Researcher: The target is the bacterial CRISPR Cms protein Csm2: MNNINVQEKVEKYQNDKRYAVTTTQLRLLLSNAIIIKNKIQVETRKGDEISVKLANEIKYLLVKHIYQCGREPKVKNFDKEFHISEKIKEIGNSAKKFNDFYRYLEEIVAYMKYYESDK

The starting design is a 67-residue minibinder: SKEELEKELIEKEEEQLEIQEKALEMLEKADENGDSDDADYDEMDALFDEYDKVEAEIKELEEKLAQ

Predicted structure:
Amino acid sequence: MNNINVQEKVEKYQNDKRYAVTTTQLRLLLSNAIIIKNKIQVETRKGDEISVKLANEIKYLLVKHIYQCGREPKVKNFDKEFHISEKIKEIGNSAKKFNDFYRYLEEIVAYMKYYESDK
Amino acid sequence: SKEELEKELIEKEEEQLEIQEKALEMLEKADENGDSDDADYDEMDALFDEYDKVEAEIKELEEKLAQ
């Protein structure tokens, strides 16, 4: 989609280091998401609908993320800023929507690492 | 039989979904109150343990079906 929009949002988000999440704090979300991405890539299917098993794994990703939000205020602020929970809820059983979500998450993390090292 | 294993697999996947829905419901209720109680997180930890146990059973069933 629009890389410039994501870059600007991350830059502004990270201006206040007191509230900004680090990529280390997002490790659980990222590692769970890549596991699901790899399973979707190897799944034999017709069209865009993923298996019930993978759809359940995506729901579990949501549960774990919301749990972390409850325990870590910086993760909750990140969630509100980038609408992570909302986007995960929208995936349902769509491989395309999961891939779009994963790509969005990748872009955010890439810019976060860029701005973290810029200091 | 293969059919029996497939039925068990579906039943375990449904059980796992029920655990997920219960956990999500608890998290949404806590968010409405704006509070984090230690008791809520103890219950959540128990649900995640139950989820992991069911997932291990699912993996065992999947291995049997692959034979």
């Amino acid at each position: 989609m629009n890389n410039i929009n994501v870059q600007e949002k991350v830059e502004k988000y990270q201006n206040d280091k007191r509230y900004a999440v680090t990529t280390t704090q997002l490790r659980l979300l990222l590692s769970n998401a890549i596991i699901i991405k790899n399973k979707i890539q190897v799944e034999t299917r017709k069209g865009d609908e993923i298996s019930v098993k993978l759809a359940n794994e995506i729901k579990y990703l949501l549960v774990k993320h919301i749990y972390q939000c409850g325990r870590e205020p910086k993760v909750k602020n990140f969630d509100k800023e980038f609408h992570i929970s909302e986007k995960i809820k929208e995936i349902g059983n769509s491989a395309k929507k999961f891939n779009d979500f994963y790509r969005y998450l990748e872009e955010i993390v890439a810019y976060m690492k860029y701005y973290e090292s810029d200091k | 039989s293969k059919e029996e294993l497939e039925k068990e697999l579906i039943e375990k996947e449904e059980e796992q979904l029920e655990i997920q829905e219960k956990a999500l419901e608890m998290l949404e209720k806590a968010d409405e109150n704006g509070d984090s109680d230690d008791a809520d997180y103890d219950e959540m930890d128990a649900l995640f343990d139950e989820y992991d146990k069911v997932e291990a059973e699912i993996k065992e069933l999947e291995e049997k079906l692959a034979q």

How does it sit?

Modeller: It has no reliable placement on the target. All structures and binding effects here are computed, and would need confirming by experiment.

Researcher: Is D45->E + D52->Y, in the binder's second helix, predicted to gain affinity?

Modeller: No, predicted affinity falls. Neither version settles on the target, so contacts cannot explain why. The start remains the working design.

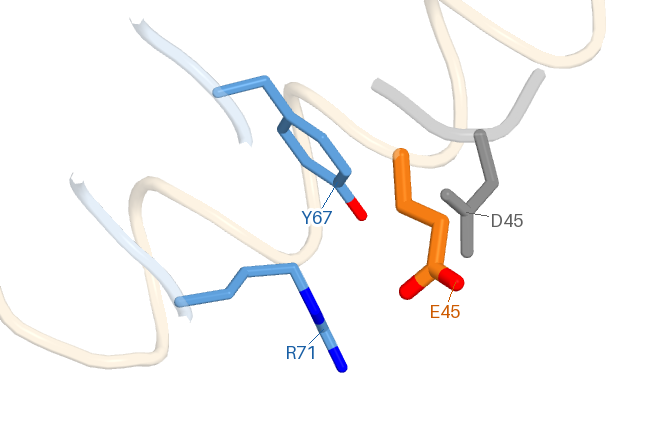
D45->E with target Y67 and R71, showing the old side chain in gray, the new in orange and target residues in blue. The close-ups each come from a single predicted structure, whose polar contacts are dashed; the text counts only contacts that most of the models share.

Researcher: Is modelled binding impaired by L17->Y + S36->F?

Modeller: No, it is enhanced, and this becomes the working design. The binder now finds a pose, though Y17 in the first helix only grazes target N56 and F36 in the loop makes no consistent contact. Neither replacement can be credited alone.

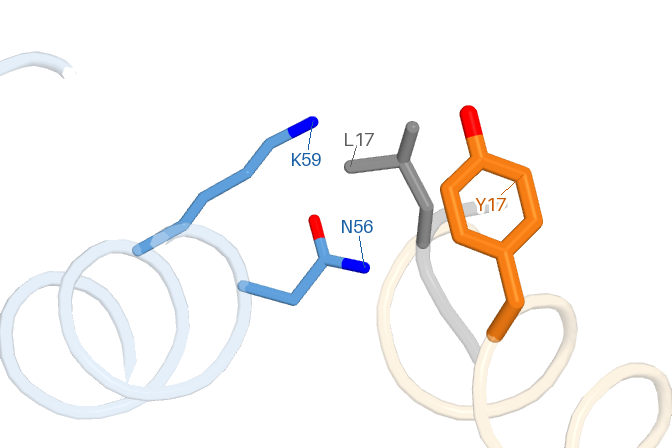
L17->Y with target N56 and K59.

Researcher: Would F48->P be a step backward?

Modeller: Yes, predicted binding worsens sharply. F48, in the second helix, rests against target Y60, V63, K64 and Y67. With proline the pose becomes uncertain, probably because it removes that broad nonpolar contact and disrupts the helix.

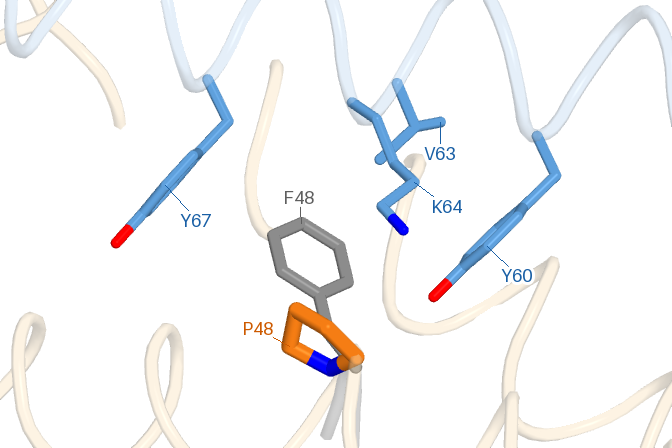
F48->P overlaid on the earlier pose, with target Y60, V63, K64 and Y67.

Researcher: Does D31->E + F48->A retain, exceed or fall short of the working design's binding?

Modeller: It falls far short in the prediction, with no dependable pose. D31, in the first helix, has no stable contact to lose. Alanine suits a helix but fills little of F48's space, so lost packing is the likelier cause, though the pair changes together.

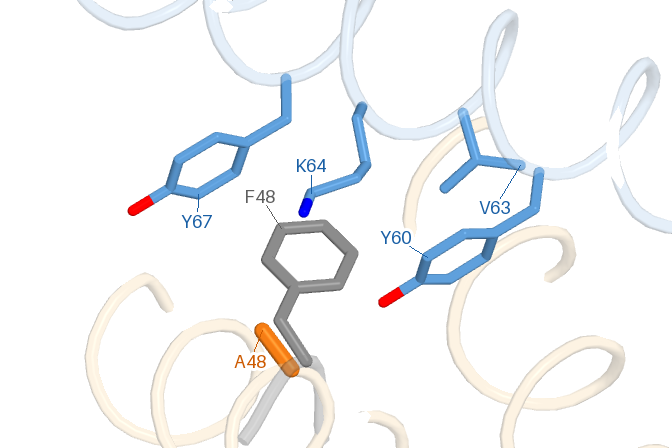
F48->A overlaid on the earlier pose, with target Y60, V63, K64 and Y67.

Researcher: What does D45->G + E55->D do to affinity?

Modeller: It reduces predicted affinity and unsettles the pose. Both sit in the second helix, where D45 hydrogen-bonds to target Y67 and forms a salt bridge with R71, while E55 just brushes target K39. Glycine offers neither of D45's interactions and may loosen the helix.

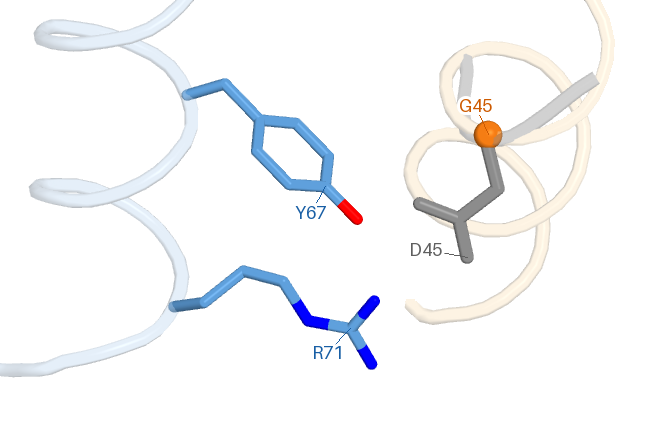
D45->G overlaid on the earlier pose, with target Y67 and R71.

Researcher: Is binding stronger or weaker with Y41->W?

Modeller: Much stronger, as modelled, and it is carried forward. In the second helix, tryptophan covers target Y67, G70 and R71 as tyrosine does, but without the hydrogen bond to G70's backbone. Its larger ring plausibly seats the binder better. D45 loses its bridge to target R71, but binder L24 gains packing on target L62, and binder E28 and D31 pair with target K89 and K76.

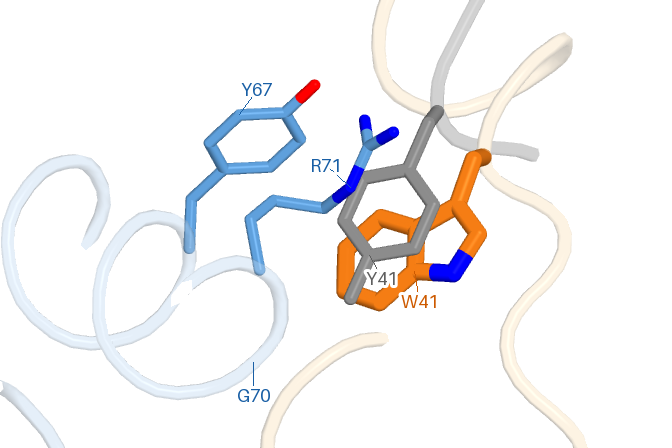
Y41->W with target Y67, G70 and R71.

Researcher: Does E28->Y + D45->Y improve affinity?

Modeller: No, computed affinity drops steeply and the placement becomes unreliable. E28, in the first helix, pairs with target K89, and D45 hydrogen-bonds to target Y67. Bulky, neutral rings may be poor substitutes for either acid.

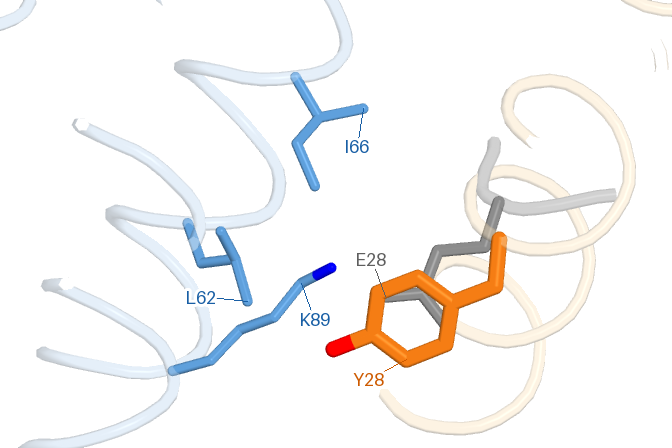
E28->Y with target L62, I66 and K89.

Researcher: Is binding impaired by E13->N + L27->Y?

Modeller: Yes, severely in the prediction, which gives no firm pose. Both lie in the first helix. E13 only skims target K53, whereas L27 nestles against target V63, I66 and Y67. Tyrosine may crowd that nonpolar patch, though its effect is not isolated.

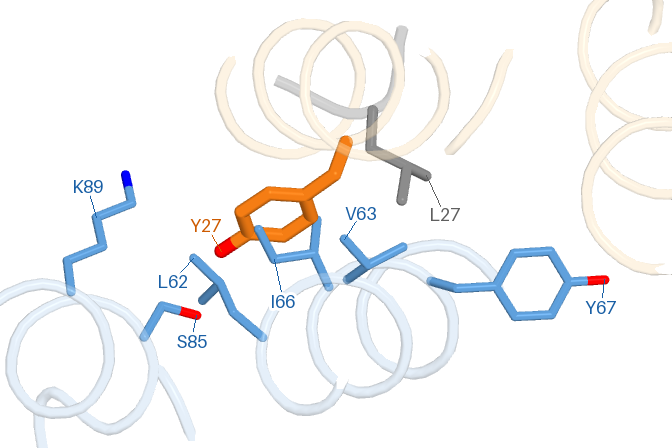
L27->Y overlaid on the earlier pose, with target L62, V63, I66, Y67, S85 and K89.

Researcher: Would E28->D + W41->I set the binder back?

Modeller: Yes, modelled binding is far worse, with no settled pose. Aspartate keeps the charge but shortens the reach to target K89, and isoleucine lacks the flat ring that covers target Y67, G70 and R71. Either could matter.

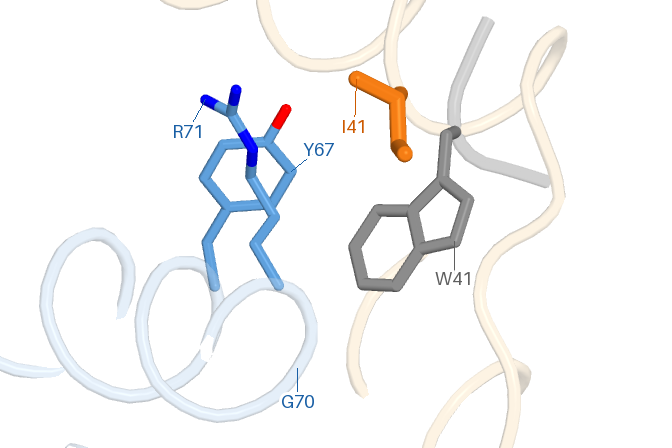
W41->I with target Y67, G70 and R71.

Researcher: How does Y51->H compare with the working design?

Modeller: Its predicted binding falls short. In the second helix, histidine keeps tyrosine's packing on target Y60 and adds a hydrogen bond to it. However, binder Y17 and Q20 lose their packing on target N56 and K59, suggesting that the smaller ring shifts the fit.

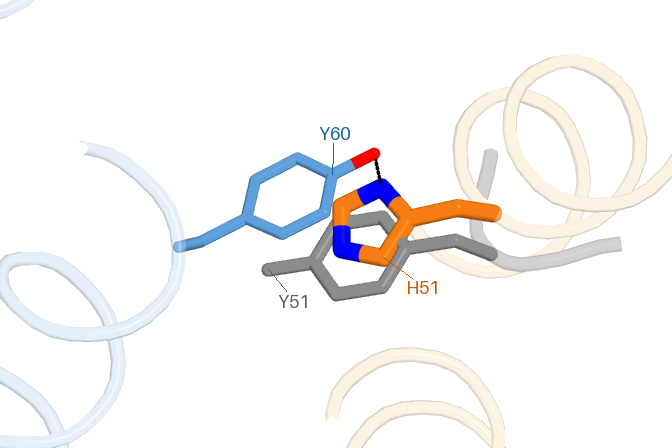
Y51->H with target Y60.

Researcher: What happens to affinity with Y17->M + L27->M?

Modeller: The computed affinity is greatly reduced. M27 keeps leucine's partners, but M17 hardly reaches target N56, where tyrosine now packs. Binder D45 regains its bridge to target R71, yet E21 loses one to target K59, and F36 leaves target I66 and K76. The flexible methionines may hold the binder less precisely.

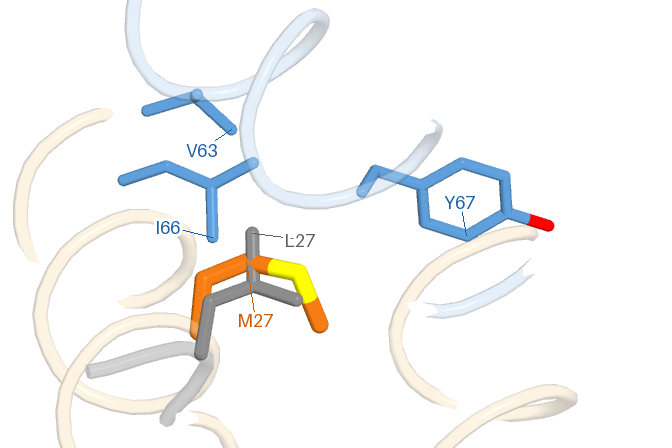
L27->M with target V63, I66 and Y67.

Researcher: Stronger or weaker for Y17->N + F36->Q?

Modeller: Much weaker in the model, and the pose is in doubt. Y17 lies against target N56, and F36 in the working design against target I66, G70 and K76. Smaller, polar amides probably cannot replace that ring packing.

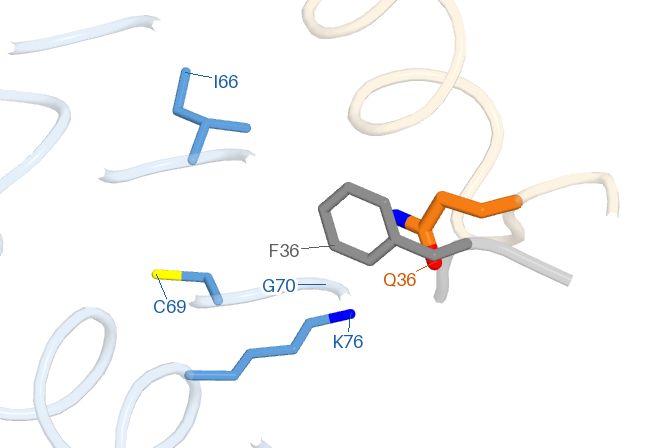
F36->Q with target I66, C69, G70 and K76.

Researcher: Is Q20->S a gain for affinity?

Modeller: Yes, predicted affinity improves, and the replacement is kept. Glutamine, in the first helix, leans on target K59 and Y60. Serine keeps K59 and hydrogen-bonds to target N56. Its small size may let the helix settle closer, since binder E13 and A23 now pack on target K53 and V63. Binder E55 also takes over from E62 in pairing with K53.

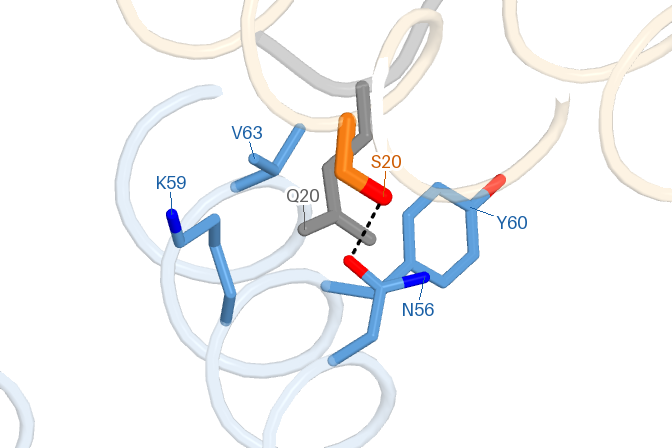
Q20->S with target N56, K59, Y60 and V63.

Researcher: Does F36->L + E55->K impair binding?

Modeller: Yes, heavily, according to the prediction. Leucine keeps none of F36's steady contacts. Lysine might relieve E55's repulsion from target E57, but it forfeits the salt bridge to target K53. Binder E62 resumes that pairing, while I58 loses its packing there.

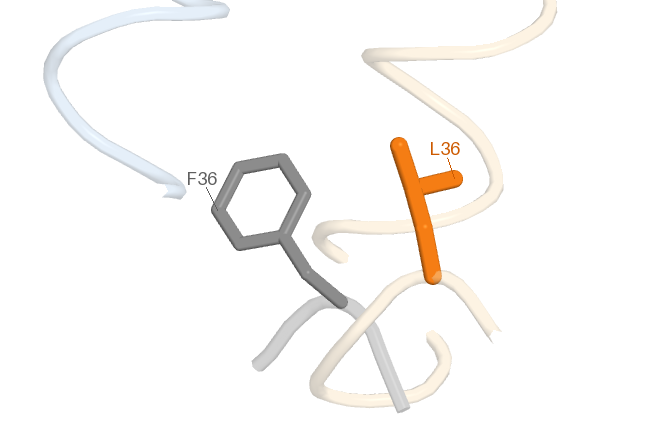
F36->L with the old binder overlaid on the new pose and no target residue close enough to draw.

Researcher: Would D31->K + M44->V be a step backward?

Modeller: No, a predicted step forward, giving a new working design. Position 31 trades a salt bridge with target K76 for a glancing contact with target D79. In the second helix, valine packs on target Y67 as methionine does. Binder A23 and L27 lose contact with target V63 and I66 respectively, so the contacts do not explain the gain.

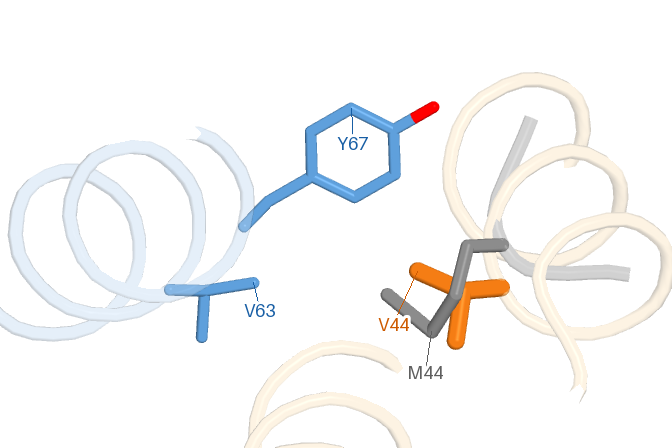
M44->V with target V63 and Y67.

Researcher: Does D49->A retain, exceed or fall short of that binding?

Modeller: It roughly retains the modelled binding and is not adopted. Neither side chain at this second-helix position consistently touches the target, which fits the lack of effect.

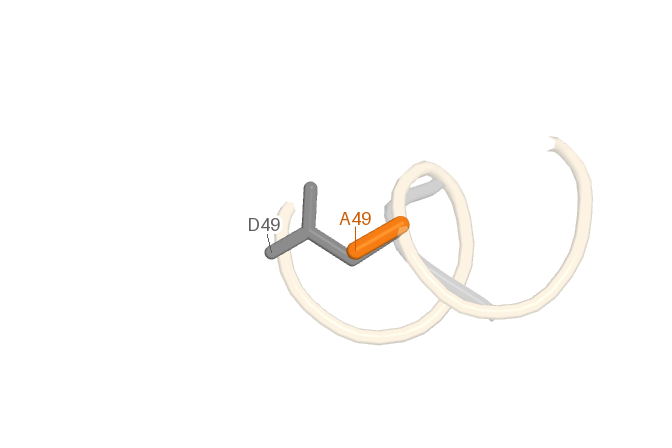
D49->A with no target residue close enough to draw.

Researcher: What does Q16->A + F36->W do to affinity?

Modeller: It lowers predicted affinity greatly. In the first helix, alanine gives up Q16's hydrogen bond to target K53. Tryptophan keeps only target G70 of F36's partners, perhaps being too large to fit. The binder also loses S20's hydrogen bond to target N56 and D35's salt bridge to target K76.

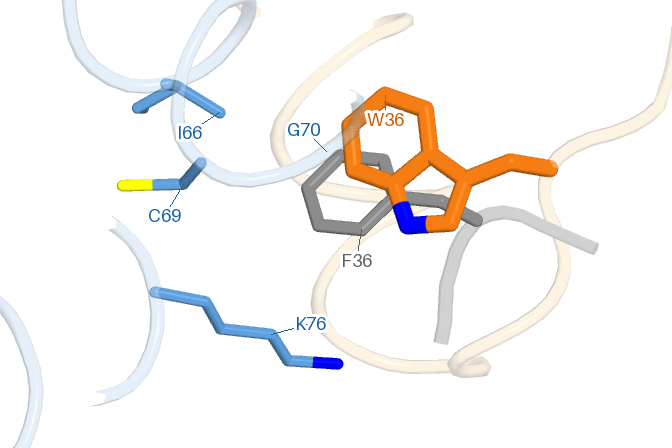
F36->W with target I66, C69, G70 and K76.

Researcher: Stronger or weaker with F48->M?

Modeller: Neither; predicted binding is about equal, so F48 stays. Methionine reaches the same target Y60, V63, K64 and Y67, suggesting that nonpolar bulk matters more here than a ring. Binder A23 and L27 regain their lost packing and K31 pairs with target D79, while Y17 loses a hydrogen bond to target K59.

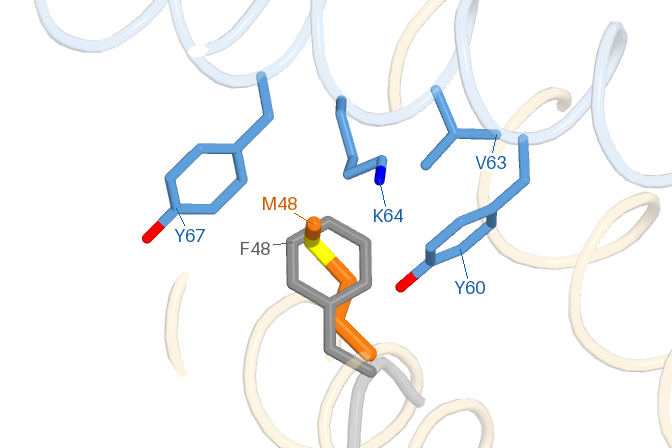
F48->M with target Y60, V63, K64 and Y67.

Researcher: Which design is best overall?

Modeller: The one carrying L17->Y + Q20->S + D31->K + S36->F + Y41->W + M44->V, which has a confidently modelled interface and far better predicted binding than the start: SKEELEKELIEKEEEQYEISEKALEMLEKAKENGDFDDADWDEVDALFDEYDKVEAEIKELEEKLAQ

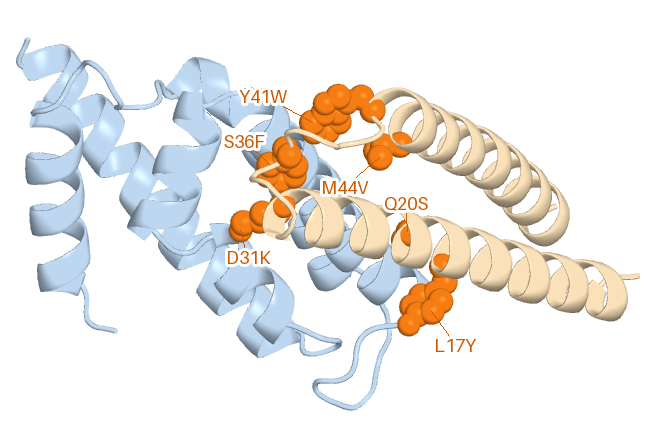
The final complex, with the target pale blue, the binder pale orange and side chains that differ from the start as orange spheres.

Researcher: What does this target want from a binder?

Modeller: The predictions favor nonpolar cover along the target helix from K59 to R71. On the binder, that means tryptophan at 41, phenylalanine or methionine at 48 and tyrosine at 51, supported by L24, L27, V44 and the loop's F36. Near target N56 and K59, they favor a small serine at 20, with Y17 alongside.

Polar contacts border this core. Binder E21, E28, D35 and E55 pair with target K59, K89, K76 and K53 respectively, while Q16 and D45 hydrogen-bond to target K53 and Y67.

The predictions argue against proline at 48 and histidine at 51. Less certainly, because these come with other replacements, they disfavor alanine at 48, isoleucine at 41, tyrosine at 27, losing the rings at 17 or 36, enlarging F36, and removing the acids at 28, 45 or 55. Fit appears to matter more than any single added hydrogen bond or salt bridge.